# Shaping an antibody against a phage tail collar domain

The starting design is an antibody Fv with no convincing modelled position on its target, a bacterial phage tail collar domain-containing protein. All structures and binding effects here are computed, not measured.

Target: MEAYIGTIQLFAGNYAPKDWAFCDGKLLNIRGNEAIFSIIGTQYGGDGHTTFALPNLPNVGDTRYIFCMVGIYPPRE

Starting Fv: VH: QVQLVQSGAEVKKPGASVKVSCKASGYTFTFNFFNWVRQAPGQGLEWIGVILPVRDITWLDQKFKDRVTITVDKSTSTAYMELSSLRSEDTAVYYCARGPGDTWDPVYWGQGTLVTVSS VL: EIVLTQSPATLSLSPGERATLSCRASESLDSNGEIFFNWFQQKPGQPPKLLIHAASNLESGVPSRFSGSGSGTDFTLTISSLEPEDFAVYFCQQYLTITDTFGGGTKVEIK

Backbone model:
Amino acid sequence: MEAYIGTIQLFAGNYAPKDWAFCDGKLLNIRGNEAIFSIIGTQYGGDGHTTFALPNLPNVGDTRYIFCMVGIYPPRE
Amino acid sequence: QVQLVQSGAEVKKPGASVKVSCKASGYTFTFNFFNWVRQAPGQGLEWIGVILPVRDITWLDQKFKDRVTITVDKSTSTAYMELSSLRSEDTAVYYCARGPGDTWDPVYWGQGTLVTVSS
Amino acid sequence: EIVLTQSPATLSLSPGERATLSCRASESLDSNGEIFFNWFQQKPGQPPKLLIHAASNLESGVPSRFSGSGSGTDFTLTISSLEPEDFAVYFCQQYLTITDTFGGGTKVEIK
């Protein structure tokens, strides 16, 4: 099953699945991540010239939020 | 295949404005960055600005900030660059270029639009 | 702002000779294991043509006599044996930042 880029889910494992990243506020280069940047911009941080940030979401007990890095580009309509 | 087709050459007088179009086909327009670059005769490449169509966000070189407007019409997959208060030194070939999309996509350029500013 | 300085401005050579072109960036162009640097070739009346991406990766259809090397701030384009069609202007480009920057160009001309 393929998810939309930018989908956030709770995950019980201790490492992120392939094509997903933990929502730990990591800075990403805009170049090479244009699709993600087009969805979330700099609303979670970054300078908007070189970088932007993933959401920084606190753990829920022993579970952690994961962010879909690779998937379906969400349709607008 | 990705294609960028620009509007035709323009001759303008000092003080006028010019609006150059760049129609994209063969790729999803909404999330790729579209750059505008110019080249005066016998000179190097000069970056003007870029738009991210899906968020309608524009970044401009400081020296063009007060004179350049970059817009997009998503329904026609067309980007526009308007340069106002034209001077003779604005005579150049104006290019649109798609930046790298996903990792390692080729950079694609329009054919160029010659804008001549003369009295 | 990142500044790219190309040298030499002009390189006068004969067919069959080796050409070495340099581009220096004011800041490192390496980030997260990637290099955000391209080489372009431009002939009169034509748009620039991408030659090498990510410092060293030859674009499809580019002859093997072209090669790129370097990382960080220092980059080199080499043409091992010049052909008549290689006499052109060569530009470097950084794309680490959203605002692209180009070098001033190196003109490779026939001696």
């Amino acid at each position: 099953m393929e998810a939309y880029i930018g989908t956030i889910q709770l995950f019980a494992g201790n490492y992120a699945p392939k094509d997903w990243a933990f929502c730990d506020g990591k800075l990403l280069n805009i170049r090479g991540n244009e699709a993600i940047f087009s969805i979330i911009g700099t609303q979670y941080g970054g300078d908007g010239h070189t970088t932007f940030a993933l959401p920084n979401l606190p753990n829920v007990g022993d579970t952690r939020y994961i962010f879909c890095m690779v998937g379906i580009y969400p349709p607008r309509e | 295949q990705v294609q960028l087709v620009q509007s035709g050459a323009e001759v303008k007088k000092p003080g006028a404005s010019v609006k150059v179009s760049c129609k994209a086909s063969g790729y999803t327009f909404t999330f790729n960055f579209f750059n505008w670059v110019r080249q005066a005769p016998g000179q190097g490449l000069e970056w003007i600005g870029v738009i991210l169509p899906v968020r309608d966000i524009t970044w401009l070189d400081q020296k063009f900030k007060d004179r350049v407007t970059i817009t997009v019409d998503k329904s026609t997959s067309t980007a526009y660059m308007e340069l106002s208060s034209l001077r003779s030194e604005d005579t150049a070939v104006y290019y649109c270029a798609r930046g790298p999309g996903d990792t390692w996509d080729p950079v694609y350029w329009g054919q160029g639009t010659l804008v001549t500013v003369s009295s | 702002e990142i500044v790219l300085t190309q040298s030499p401005a002009t390189l006068s050579l004969s067919p069959g000779e080796r050409a070495t072109l340099s581009c220096r960036a004011s800041e490192s162009l390496d980030s997260n294991g990637e290099i955000f640097f391209n080489w372009f070739q431009q002939k009169p009346g034509q748009p620039p043509k991408l030659l090498i991406h990510a410092a060293s990766n030859l674009e499809s259809g580019v002859p093997s006599r072209f090669s790129g090397s370097g990382s960080g701030t220092d980059f080199t384009l080499t043409i091992s044996s010049l052909e008549p069609e290689d006499f052109a202007v060569y530009f470097c480009q950084q794309y680490l930042t959203i605002t692209d920057t180009f070098g001033g160009g190196t003109k490779v001309e026939i001696k």

Antibody residues are marked HC (heavy chain) or LC (light chain), and unmarked residues are the target's. Numbering runs sequentially along each chain, without an antibody numbering scheme. Each mutant is built on and compared with the reference, the best design so far.

## 1. CDR-L1 and CDR-L3

Mutant LC Phe36→Leu/Ile98→Leu shows enhanced predicted binding and becomes the reference. The Fv now settles into a pose, with LC Leu98 against the target's hydrophobic Ile30 and LC Leu36 grazing Asn29. Either mutation, or both, could be responsible.

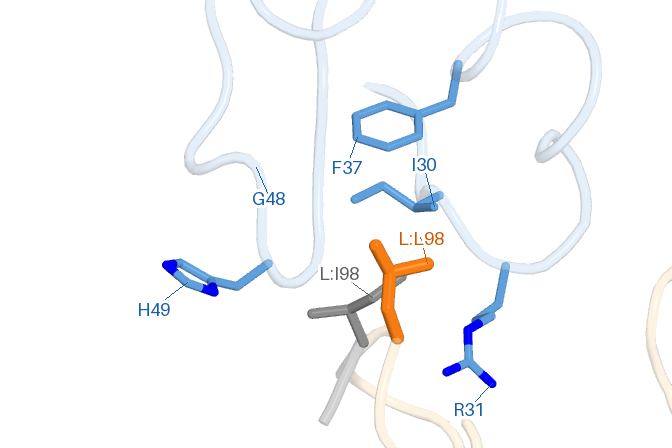
LC Ile98→Leu near Ile30 and Arg31, with the old side chain gray, the new one orange and target residues blue. In every panel, a dashed line is a polar contact in that particular model; the text follows the consensus of the predictions, so the two can differ.

## 2. CDR-H2

Modelling places HC Arg55→Tyr below the reference. The arginine lies against Tyr73 and Arg76, while the tyrosine leaves no reliable pose. That packing apparently matters despite the neighboring positive charges, and HC Arg55 stays.

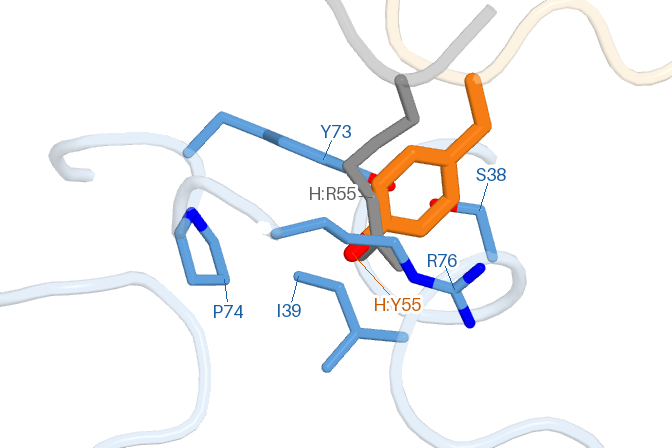
HC Arg55→Tyr with Ser38, Tyr73 and Arg76.

## 3. CDR-H3

Under HC Asp102→Asn, the interface is expected to become stronger. The aspartate makes no lasting contact, whereas asparagine rests on Ala35 in a target helix. A neutral amide may be easier to bury there than a charge. HC Asp105 also gains a salt bridge to Arg31, though it comes close to the negative Glu34. The mutation is kept.

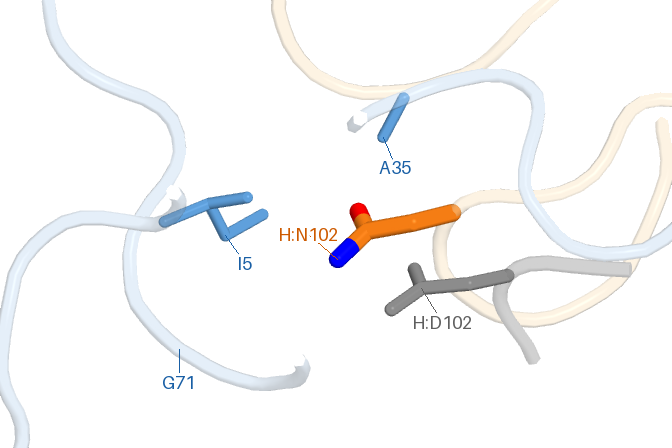
HC Asp102→Asn with Ile5, Ala35 and Gly71.

## 4. CDR-H1, CDR-H3, CDR-L1 and CDR-L3

Applied together, HC Phe33→Lys/Asp105→Gly and LC Glu34→Asp/Tyr95→His are predicted to be highly detrimental. In the reference, HC Phe33 covers Glu34 and Ala35, HC Asp105 and LC Tyr95 engage Arg31, and LC Glu34 hydrogen-bonds to Asn29. The mutant has no dependable pose. Lost aromatic packing is a plausible cause, but no single mutation can be blamed, and all are dropped.

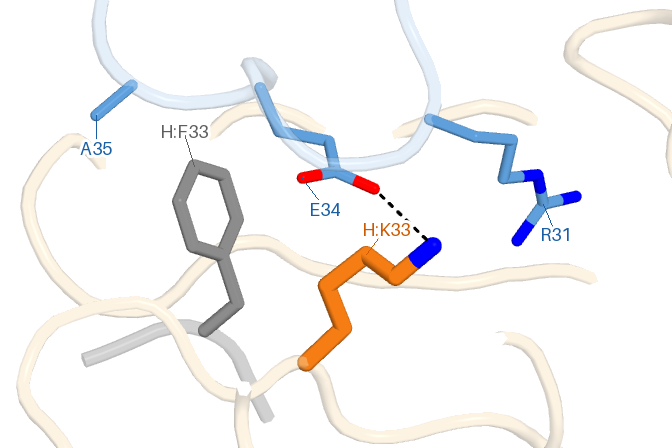
HC Phe33→Lys with Arg31, Glu34 and Ala35.

## 5. CDR-L1

The model suggests that LC Asn32→Leu raises affinity. Asparagine hydrogen-bonds to the backbone of Leu27, while leucine spreads across the strand residues Leu27, Leu28, Asn29 and Thr51. This broad packing seems to outweigh both the hydrogen bond and the lost contact between LC Thr97 and His49. The mutant becomes the reference.

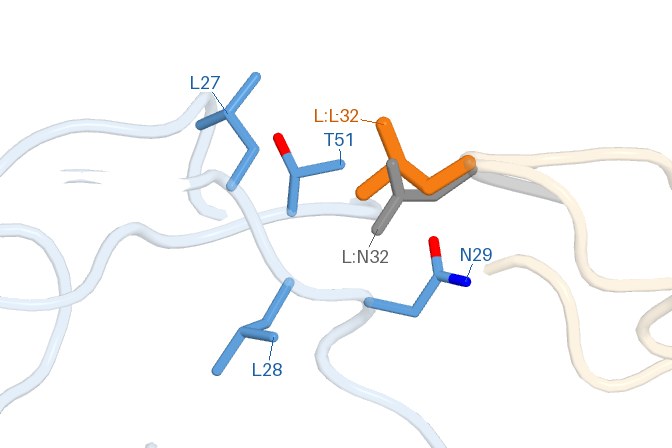
LC Asn32→Leu with Leu27, Leu28, Asn29 and Thr51.

## 6. CDR-H1 and CDR-H2

Mutant HC Phe31→Tyr/Arg55→Tyr has sharply diminished predicted binding and is discarded. The pose shifts, and HC residue 31 leaves Tyr73 to brush Val70. HC Tyr55 reaches Ile5, Ala35 and Tyr73, but loses the arginine's hydrogen bonds to Tyr73 and the Ser38 backbone. Given mutant 2, replacing the arginine is the likelier cause.

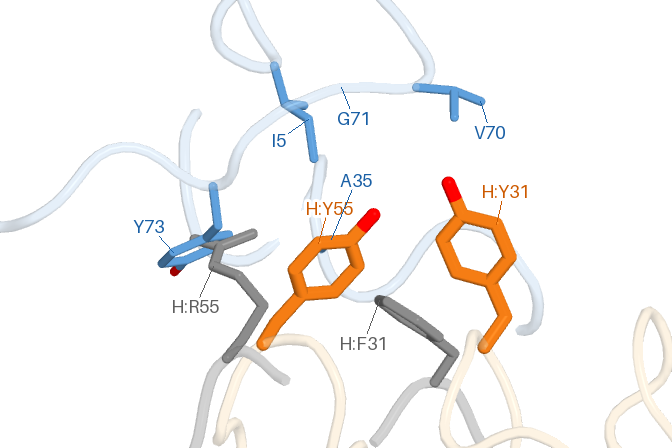
HC Arg55→Tyr and Phe31→Tyr with Ile5, Ala35, Val70 and Tyr73, the old binder overlaid on the new pose.

## 7. The heavy-chain CDRs and CDR-L1

Modelling puts HC Phe31→Tyr/Val54→Ile/Pro100→Arg with LC Glu34→Asp above the reference, and all four are carried forward. HC residues 31 and 54 still lean on Tyr73, LC residue 34 still hydrogen-bonds to Asn29, and HC residue 100 still has no stable partner. The new contacts lie elsewhere: HC Thr103 meets Glu34, and LC Thr97 regains His49. The benefit may be indirect and cannot be assigned to one mutation.

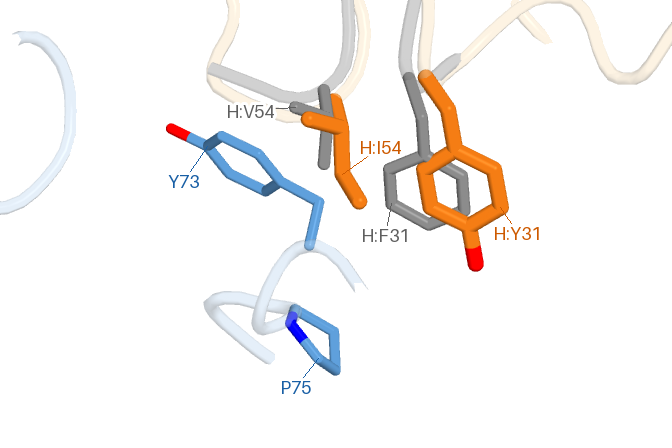
HC Val54→Ile and Phe31→Tyr with Tyr73 and Pro75.

## 8. CDR-L3

With LC Asp100→Glu, the computed interface weakens, so aspartate stays. Glutamate keeps the salt bridge to Arg31 and adds packing against it. LC Leu98 gains a backbone hydrogen bond with His49, but LC Leu32 loses Thr51. The longer side chain may nudge the light chain out of place, although the contacts give no clear explanation.

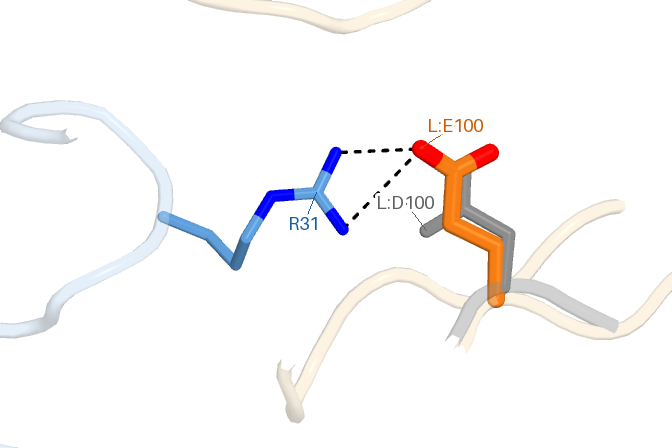
LC Asp100→Glu with Arg31.

## 9. CDR-L3

LC Thr97→Arg is predicted to be neutral for binding and is not adopted. Both residues pack against His49 and hydrogen-bond to Arg31 through their backbone, which needs no particular side chain. Arginine adds a hydrogen bond to Thr50, while the salt bridge from HC Asp105 to Arg31 disappears.

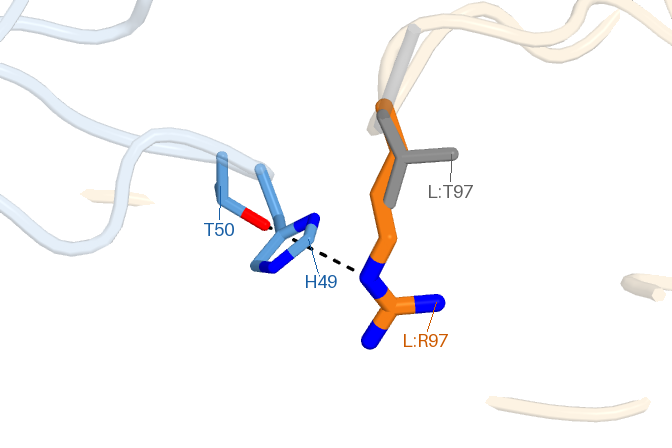
LC Thr97→Arg with His49 and Thr50.

## 10. CDR-H1, CDR-H2, CDR-L1 and CDR-L3

The model suggests that HC Tyr31→Phe/Trp59→Ile with LC Ser31→Met/Tyr95→Leu leaves affinity far lower. HC residue 31 keeps Tyr73 and LC residue 95 keeps Arg31, but HC residue 59 loses its light touch on Phe37 and Ser38. LC Met31 trades serine's side-chain hydrogen bond to Asn29 for packing on Asn29 and Thr50.

Elsewhere, HC Arg55 loses its hydrogen bond to Tyr73, HC Thr103 leaves Glu34, and LC Leu32 leaves Thr51. The damage cannot be traced to one mutation, and the reference stands.

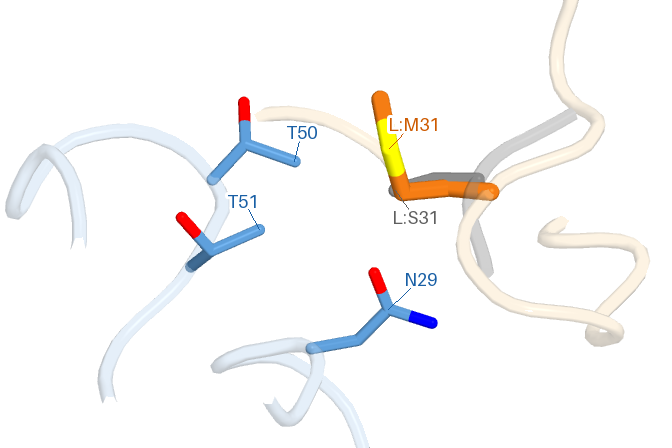
LC Ser31→Met with Asn29, Thr50 and Thr51.

## 11. CDR-H2

Mutant HC Ile54→Val preserves predicted binding. Either branched hydrophobic side chain packs on Tyr73, so the extra carbon probably contributed little to mutant 7. The reference keeps isoleucine.

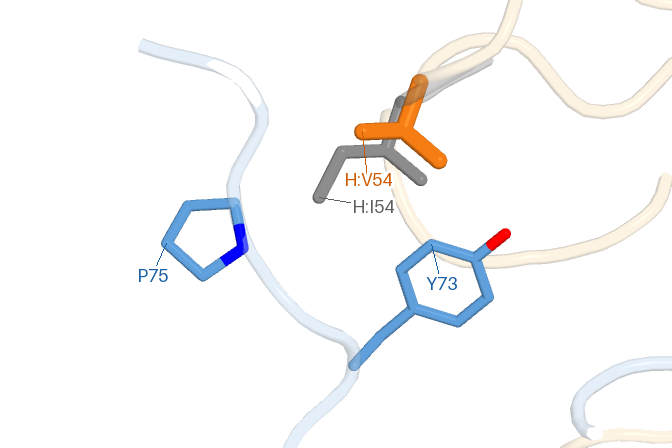
HC Ile54→Val with Tyr73 and Pro75.

## 12. CDR-H3

Modelling ranks HC Asp105→Leu above the reference, which it replaces. Aspartate forms a salt bridge with Arg31 but sits near Glu34. Leucine has no persistent target contact, and HC Thr103 also slips off Glu34. Relief from charge repulsion may be worth more than the salt bridge, particularly as LC Asp100 already pairs with Arg31.

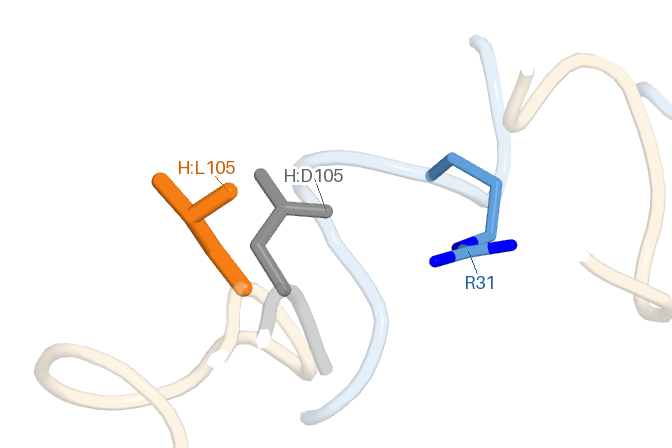
HC Asp105→Leu with Arg31.

## 13. CDR-L1 and CDR-L3

Under LC Leu36→Phe/Asp100→Ser, the interface is expected to become much weaker, and neither mutation is kept. Phenylalanine presses on Asn29 and Arg31, which leucine only skims, and LC Tyr95 gains a backbone hydrogen bond to Arg31. However, serine gives up the salt bridge, and HC Phe33 and HC Asn102 both lose Ala35. The missing charge, the added bulk or both may unseat the heavy chain.

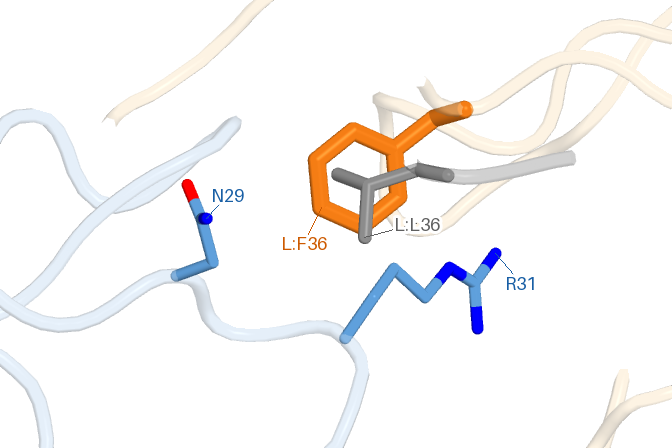
LC Leu36→Phe with Asn29 and Arg31.

## 14. CDR-L3

LC Leu98→Glu is predicted to be very damaging, so leucine remains. Glutamate hydrogen-bonds to His49 but abandons Ile30, a hydrophobic neighbor poorly suited to a charge. Although LC Leu36 gains packing on Asn29, LC Leu32 loses Thr51, LC Thr97 loses His49, and HC Trp104 loses its backbone hydrogen bond to Glu34. The leucine appears to steady much of the interface.

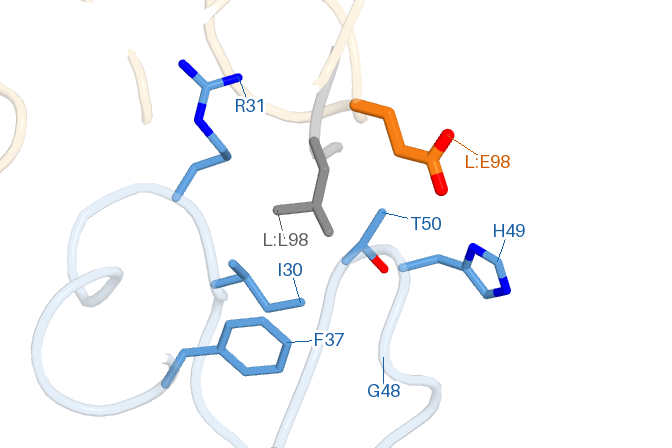
LC Leu98→Glu with Ile30, Arg31 and His49.

## 15. CDR-H2

The model suggests that HC Ile57→Lys leaves affinity about where it was. Isoleucine only brushes Ser38 and lysine finds no regular partner, as might be expected at the rim of an interface. The reference is unchanged.

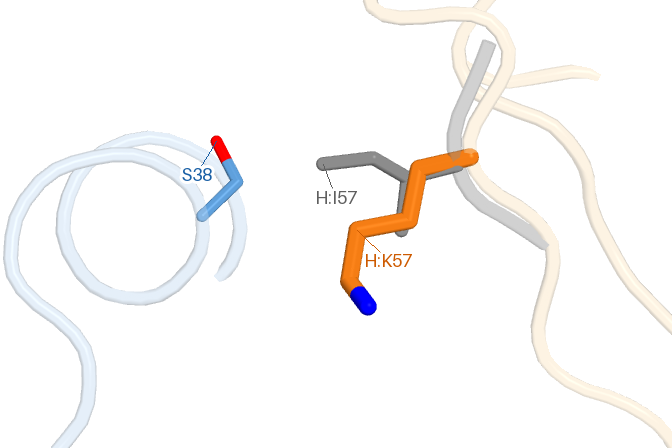
HC Ile57→Lys with Ser38.

## 16. CDR-H3

Mutant HC Trp104→Asn shows greatly diminished predicted binding and is set aside. Asparagine keeps the packing and backbone hydrogen bond with Glu34, but lacks the broad ring that also covers Arg31. HC Phe33 loses Ala35, and CDR-H2 rearranges: it gains contacts with Ser38 and Arg76, but HC Leu52 leaves Tyr73 and HC Arg55 no longer hydrogen-bonds to it. The tryptophan probably helps hold the heavy chain in place.

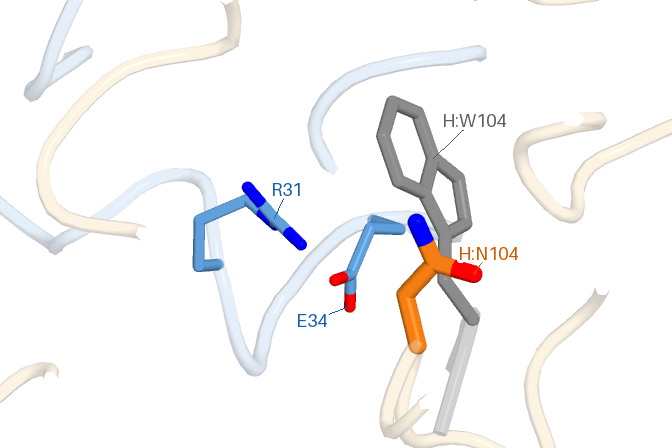
HC Trp104→Asn with Arg31 and Glu34.

## The best design

Mutant 12 is the best overall, with a confidently modelled interface and far better predicted binding than the start. It carries HC Phe31→Tyr/Val54→Ile/Pro100→Arg/Asp102→Asn/Asp105→Leu and LC Asn32→Leu/Glu34→Asp/Phe36→Leu/Ile98→Leu.

Final Fv: VH: QVQLVQSGAEVKKPGASVKVSCKASGYTFTYNFFNWVRQAPGQGLEWIGVILPIRDITWLDQKFKDRVTITVDKSTSTAYMELSSLRSEDTAVYYCARGRGNTWLPVYWGQGTLVTVSS VL: EIVLTQSPATLSLSPGERATLSCRASESLDSLGDILFNWFQQKPGQPPKLLIHAASNLESGVPSRFSGSGSGTDFTLTISSLEPEDFAVYFCQQYLTLTDTFGGGTKVEIK

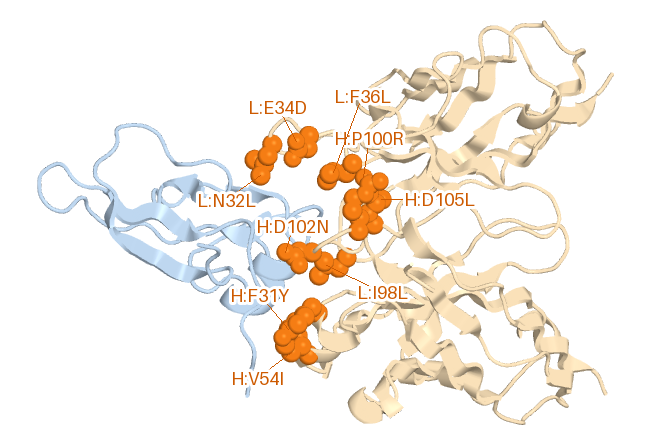
The final complex, with the target pale blue, the binder pale orange and side chains that differ from the start as orange spheres.

## What this target wants

On the light chain, the predictions favor leucine at LC 32 over the strands around Leu27, and at LC 98 against Ile30. Small polar side chains at LC 31 and LC 34 hydrogen-bond to Asn29. Arg31 is met by a short acid at LC 100, with packing from LC Tyr95 and HC Trp104.

On the heavy chain, they favor that large ring at HC 104 and neutral asparagine at HC 102, which joins HC Phe33 on Ala35. Tyr73 takes hydrophobic packing from HC 52 and HC 54, and a hydrogen bond from HC Arg55. HC 54, HC 57 and LC 97 tolerate the alternatives tried.

The predictions argue against acids at HC 102, HC 105 and LC 98, a longer acid at LC 100, tyrosine at HC 55, and shrinking HC Trp104 to asparagine.